Biochemist: The target is a transcriptional regulator from Lactobacillales: MRFKILDTTTTNNFNDPDIQNKLKQLWVQNNKILTQLAEKKRVIACVYYNYISNYKGNYSVALCREDDMDFDFDTMQYNWRIYKVDTADPIGVINTWKKVWDDEEHGIIKRIYGFDYEQYNLNGNDVTIHIAIQ

The starting binder is a nanobody, numbered sequentially along its chain: EVQLVESGGGLVQPGGSLRLSCAASGRSISGYNMGWFRQAPGQEREFVALIWSDDGSTDYSDSAKGRFTISRDNAKNTVYLQMNSLKPEDTGVYFCAAPNGYSYILAYWGQGTQVTVSS

Co-folded model of the target and the binder:
Amino acid sequence: MRFKILDTTTTNNFNDPDIQNKLKQLWVQNNKILTQLAEKKRVIACVYYNYISNYKGNYSVALCREDDMDFDFDTMQYNWRIYKVDTADPIGVINTWKKVWDDEEHGIIKRIYGFDYEQYNLNGNDVTIHIAIQ
Amino acid sequence: EVQLVESGGGLVQPGGSLRLSCAASGRSISGYNMGWFRQAPGQEREFVALIWSDDGSTDYSDSAKGRFTISRDNAKNTVYLQMNSLKPEDTGVYFCAAPNGYSYILAYWGQGTQVTVSS
């Protein structure tokens, strides 16, 4: 699967006091294109990339559409550990990331820190987190 | 599964006001972001307003800022859009929207309610 960046920002999970506003504005400012993609039941991705170190360091986050011809990310580059998000949980995405971090800290997965992504398949009410692994 | 039913639309003169309601069923809206979108004839659906579940903060399109107010009543499972100082360019079908599991993507839509602003 191949993704094209619509918009992007840079932040840090623990040391950026503006992280929530940055994430909110990323979605709000791109709402027109996201609405069009959702109406056409197209895949939307949220891609985490440009990691300076691990999940505790700076990174960039991009809203993406699927695009096979004009793309910034290609999922063929890595092997993936896939985590299913509980879509009945309002904070299911956050809880799923916490499980990813816990699995890493306990050595259950070994992350590459190339890029990772959340995939939104609006046809099937399906949200998955894909982690690049060694 | 969430179902959304919009109401409160109608014909109004420029400068007038309307209050739209969105009754949700099948799922509590507590803990979810909620929004309003609109679609004018021959146009694509566009963002109007969003209310964030984490802190209750709101965001508006440039055309809505200062005139429209989104609010929610979790006890009634209902979202509102108060529209003041209405203009002919506000004419369209207004849709309430809810997320499909991830709180930032509003994938569920109601049938819409028609708002017509004309002199």

How does it sit?

Structural biologist: Largely against a target helix. CDR2's Trp52 lies on the target's Lys24 and Val28, while its Asp54 and Asp55 form salt bridges with that lysine. CDR3's Tyr102, Tyr104 and Ile105 gather around target Trp27, and CDR1's Tyr32 rests on target Pro90. All structures, gains, losses and ties here are computed estimates, not measurements.

Biochemist: Should I expect Trp52Tyr/Tyr104Glu to boost binding?

Structural biologist: No, expect a decline. The mutant has no reliable pose, so its contacts are unknown. A charged glutamate may be a poor substitute for the ring against target Trp27, but either swap could be responsible.

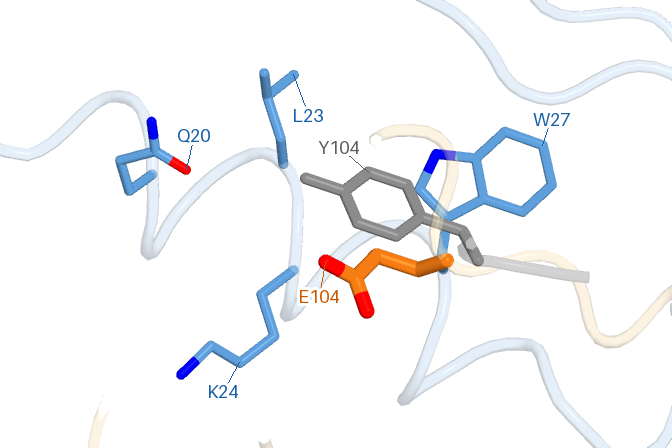
Tyr104Glu near target Lys24 and Trp27, with the old side chain gray, the new one orange and target residues blue. Throughout, dashed lines are the polar contacts of just the one model drawn; a bond that most other predictions lack is treated as absent in the text.

Biochemist: After Gly101Asn/Ile105Arg, does the nanobody bind more or less avidly?

Structural biologist: Less avidly, the prediction suggests, with its placement uncertain. Gly101 has no steady contact to lose, but Ile105 nestles among the target's Trp27, Ile44, Tyr120 and Leu122. That greasy patch plausibly resists a charge, though the asparagine may contribute.

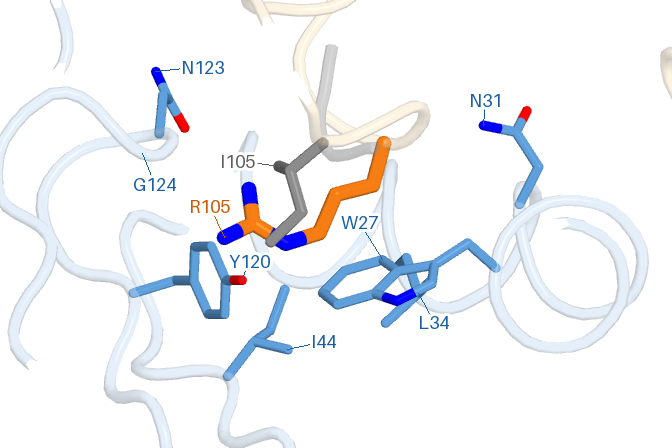
Ile105Arg with target Trp27, Ile44 and Tyr120.

Biochemist: Does Gly31Ser/Asn100His reduce binding?

Structural biologist: No, predicted binding increases. Position 31 in CDR1 only grazes target Pro90 either way. In CDR3, Asn100 just brushes target Thr87, whereas histidine hydrogen-bonds to the backbone of that loop at Thr87 and Asp89 and lies against Thr87 and Pro90. That points to histidine, though neither swap appears alone. Both enter the working design.

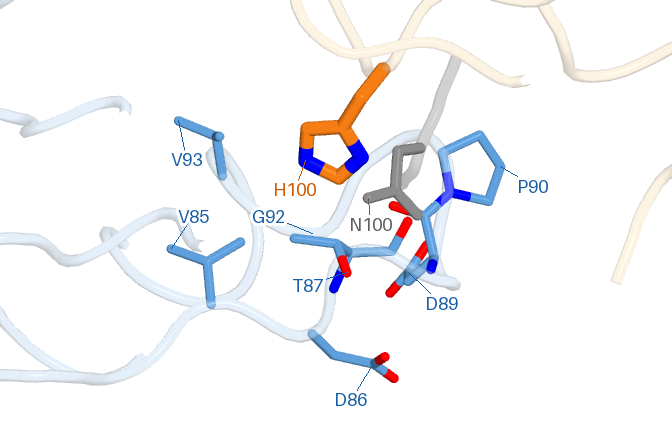
Asn100His with target Thr87, Asp89 and Pro90, the old binder laid onto the new pose.

Biochemist: Assess whether Asp55Glu/His100Phe damages binding.

Structural biologist: It does; modelled binding suffers. The longer Glu55 loses the salt bridge to target Lys24. Phe100 touches more of the target, from Val85 to Val93, but its ring cannot make histidine's hydrogen bonds. Either polar loss might outweigh the extra packing.

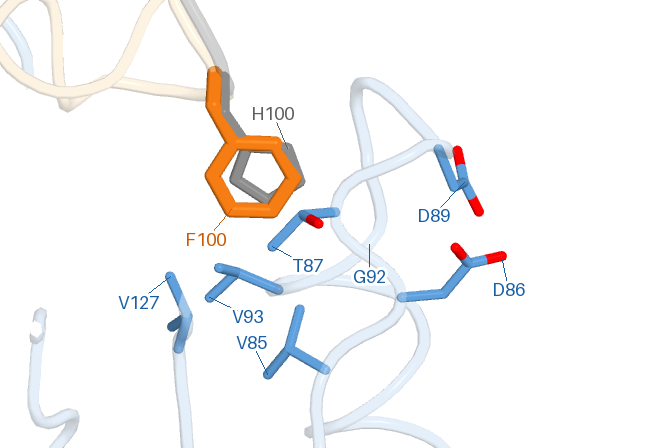
His100Phe with target Val85, Thr87, Asp89 and Val93.

Biochemist: Is Asp55Phe an improvement over the working design?

Structural biologist: No, it's a large predicted step backward, and no dependable pose emerges. Phenylalanine cannot pair with target Lys24. Taken with the glutamate result, this suggests the site needs both aspartate's charge and its short reach.

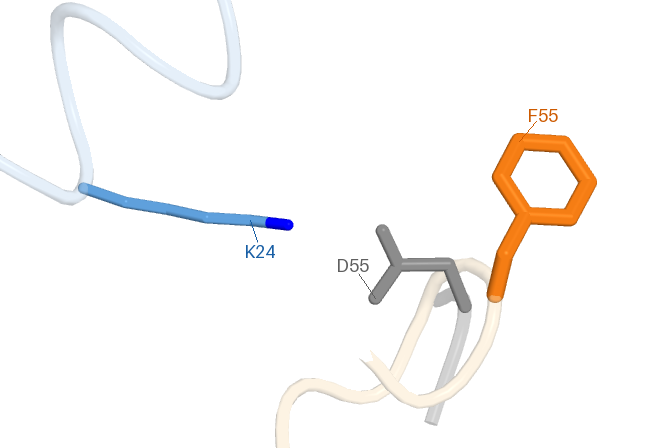
Asp55Phe with target Lys24.

Biochemist: Should I expect Gly101Met/Tyr102Thr to boost binding?

Structural biologist: No, a decline is likely, and the pose is unresolved. In the working design, Gly101 makes a backbone hydrogen bond with target Pro90, while Tyr102 bonds to target Gln20 and covers Leu23, Lys24 and Trp27. Methionine might crowd that close backbone approach, or threonine might cover too little.

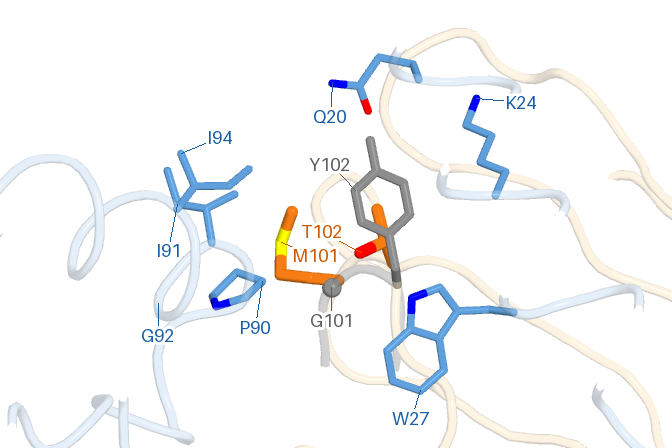
Gly101Met/Tyr102Thr with target Gln20, Lys24, Trp27 and Pro90.

Biochemist: With Tyr104Gln, is binding more or less avid?

Structural biologist: Apparently neither; computed binding looks unchanged. Tyr104 packs against target Trp27 and Asn31 and hydrogen-bonds to their backbone. Glutamine drops those bonds but lies against Trp27 and Val28, so the aromatic ring seems dispensable. The working design keeps tyrosine.

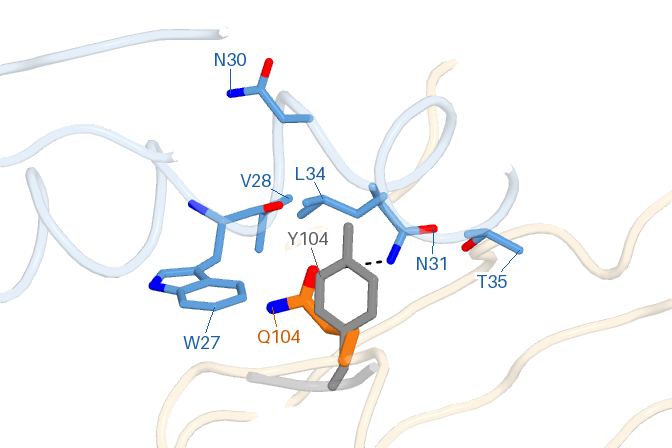
Tyr104Gln with target Trp27, Val28 and Asn31.

Biochemist: Does Leu106Tyr reduce binding?

Structural biologist: Yes, in the prediction it does. CDR3's Leu106 touches target Leu122 and Asn125, but tyrosine finds no steady partner and the pose shifts. The binder's His100 picks up target Asn125 but loses Thr87, and its Tyr32 leaves target Pro90. Perhaps the ring is too bulky here.

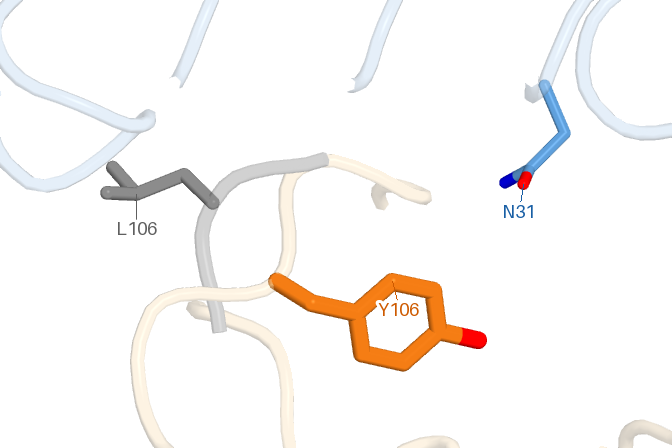
Leu106Tyr with target Asn31, the old binder laid onto the new pose.

Biochemist: Assess whether Trp52Tyr/Ser103Pro damages binding.

Structural biologist: It does; predicted binding suffers badly, and the binder cannot be placed reliably. Trp52 normally covers target Lys24 and Val28, and Ser103 tucks against target Trp27 and Tyr120. Proline could distort CDR3 there, though this pair alone cannot assign blame.

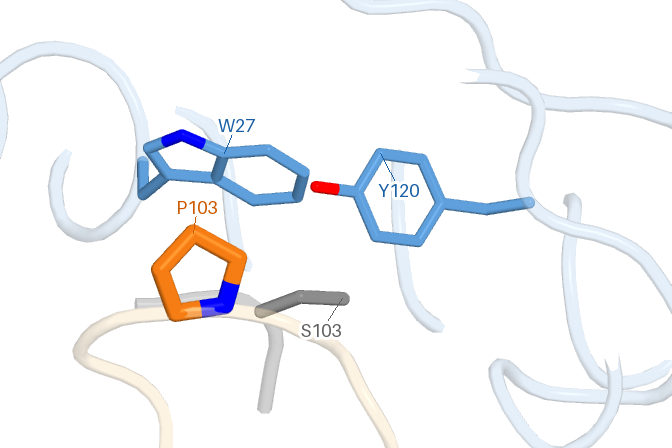
Ser103Pro with target Trp27 and Tyr120.

Biochemist: Is Trp52Tyr alone an improvement over the working design?

Structural biologist: Yes, a predicted improvement, and it is kept. Tyrosine stays on target Lys24 and gives up Val28, so the contacts don't explain the gain. The result does implicate Pro103 in the previous mutant, and probably Glu104 in the first.

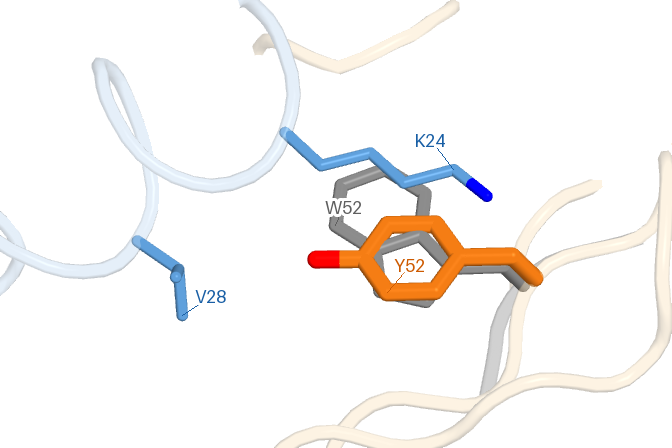
Trp52Tyr with target Lys24 and Val28.

Biochemist: Should I expect Tyr104Leu/Tyr108Arg to boost binding?

Structural biologist: No, expect a steep decline, with no trustworthy pose. Leucine's side chain cannot supply Tyr104's hydrogen bonds to the target helix. Arginine adds a charge at the end of CDR3, where Tyr108 only skims target Thr87 and Ala88. Their effects can't be separated here.

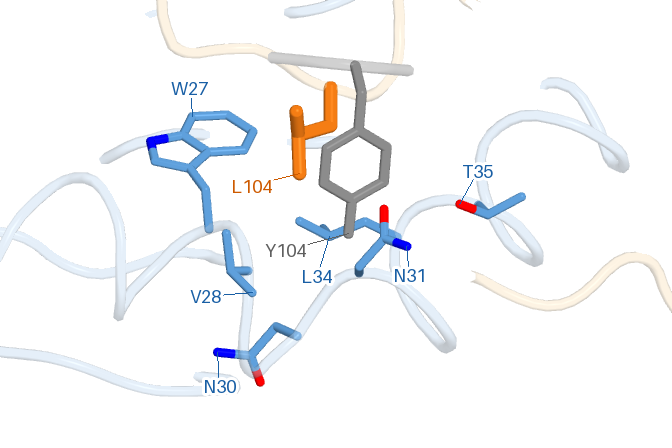
Tyr104Leu with target Trp27, Val28 and Asn31.

Biochemist: After Asp59Lys/Ser103Arg, does it bind more or less avidly?

Structural biologist: Much less avidly, by prediction, and again the pose is uncertain. CDR2's Asp59 hydrogen-bonds to target Gln25 and touches Val28; lysine reverses its charge. Arginine puts a long, charged chain where little Ser103 meets target Trp27 and Tyr120. Either could be disruptive.

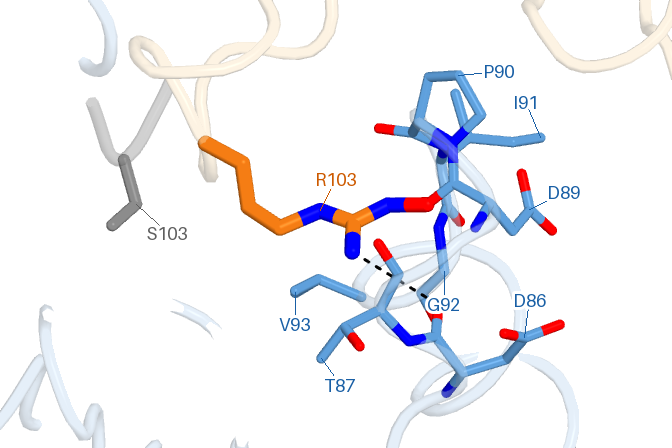
Ser103Arg with target Thr87, Asp89 and Pro90.

Biochemist: Does Tyr104Leu/Leu106Pro reduce binding?

Structural biologist: No, computed binding increases, and both swaps are carried forward. Leu104 still packs against target Trp27 and Asn31, without the hydrogen bonds. Pro106 gives up leucine's contacts with target Thr87 and Asn125 and just grazes Asn123.

Elsewhere, the binder's Ala98 reaches target Pro90, and its His100 gains target Val127 and the Gly124 backbone. Binder Glu44 no longer sits near the like-charged target Glu39, although binder Arg27 and Tyr102 each lose a hydrogen bond. Proline may be reshaping CDR3 usefully. Since leucine can fit at 104, Arg108 becomes the likelier culprit earlier.

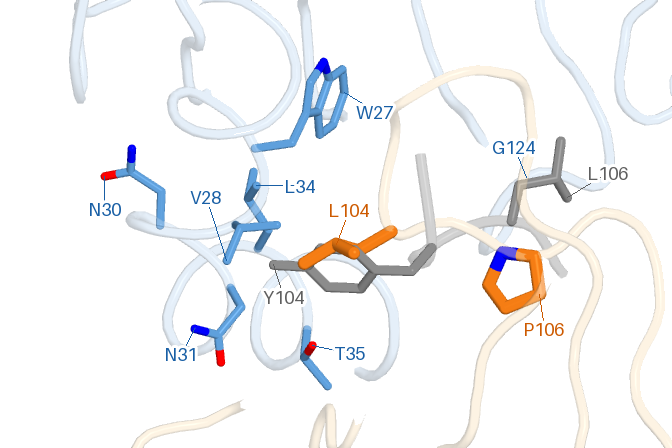
Tyr104Leu/Leu106Pro with target Trp27, Asn31 and Gly124.

Biochemist: Assess whether Tyr102Thr/Tyr108Ala damages binding.

Structural biologist: It doesn't; modelled binding improves, and both join the working design. Thr102 keeps target Leu23 and Lys24 but releases Gln20. Tyr108 by now bonds to the target's Ala88 backbone and touches Pro90, and alanine abandons both. However, binder His100 gains target Val93 and Tyr120, and binder Arg27 meets target Asp89. Trimming two rings may let the loops settle closer. This also casts suspicion on Met101 in the earlier pairing with Thr102.

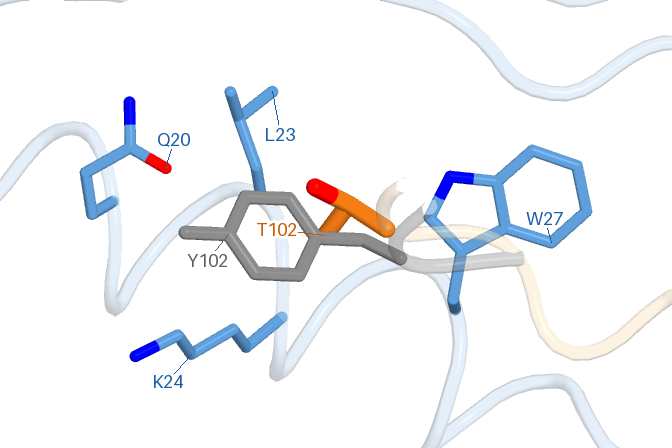
Tyr102Thr with target Gln20, Leu23 and Lys24.

Biochemist: Is Tyr32Phe/Ser103Pro an improvement over the working design?

Structural biologist: No, it's a big step backward in the prediction, without a credible pose. Phenylalanine retains the ring that Tyr32 lays on target Pro90 and Ile91. Proline, replacing serine against target Trp27, is the stronger suspect given its earlier showing, though the lost tyrosine hydroxyl could matter too.

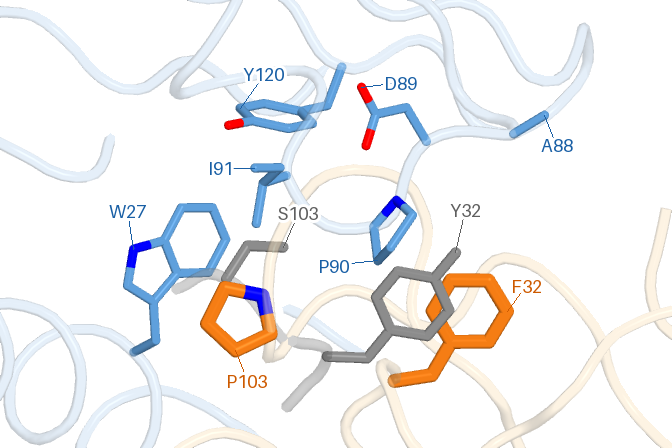
Tyr32Phe/Ser103Pro with target Trp27, Pro90 and Ile91.

Biochemist: Should I expect Ile105Met/Ala107Ser to boost binding?

Structural biologist: No, expect a decline. Met105 keeps isoleucine's contacts with target Trp27 and Tyr120 and adds Ile44, Asn123 and Gly124. Ser107 stays on target Pro90 and adds a hydrogen bond to the Thr87 backbone. Binder Thr102 loses target Lys24, but the mostly richer contacts don't explain the drop.

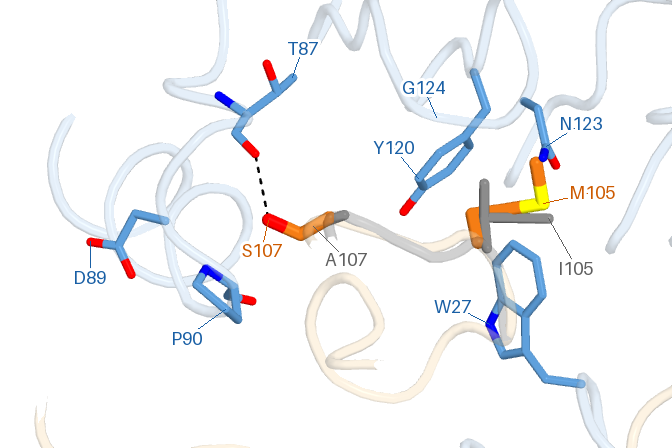
Ile105Met/Ala107Ser with target Trp27, Thr87, Pro90 and Tyr120.

Biochemist: Which design is best overall?

Structural biologist: The one carrying Gly31Ser/Trp52Tyr/Asn100His/Tyr102Thr/Tyr104Leu/Leu106Pro/Tyr108Ala. It is predicted to bind far better than the start, with a confidently modelled interface.

Its sequence is: EVQLVESGGGLVQPGGSLRLSCAASGRSISSYNMGWFRQAPGQEREFVALIYSDDGSTDYSDSAKGRFTISRDNAKNTVYLQMNSLKPEDTGVYFCAAPHGTSLIPAAWGQGTQVTVSS

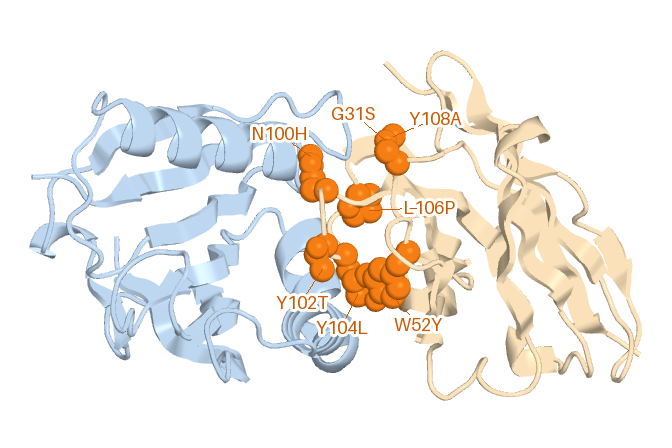
The whole final complex, with the target pale blue, the binder pale orange and side chains that differ from the start as orange spheres.

Biochemist: So what does this target want from a binder?

Structural biologist: The predictions favor gripping both its helix and the loop around Pro90. On the helix, target Lys24 suits short acids at binder positions 54 and 55, with tyrosine at 52. Target Trp27 suits uncharged neighbors: serine at 103, leucine at 104 and isoleucine at 105. Farther along, binder Asp59 and framework Glu44 hydrogen-bond to target Gln25 and Gln36, and framework Phe47 covers target Val28 and Asn31.

Around the target loop, they favor a histidine at binder position 100 that both packs and hydrogen-bonds, glycine at 101, and Tyr32 against target Pro90, with Arg27 bridging to target Asp89. Compact residues do well at 102, 106 and 108.

They disfavor replacing the binder's Asp55, proline at 103 and tyrosine at 106. New charges in CDR3 also fare poorly, though that evidence comes only from paired swaps. Here, more contacts do not guarantee better predicted binding.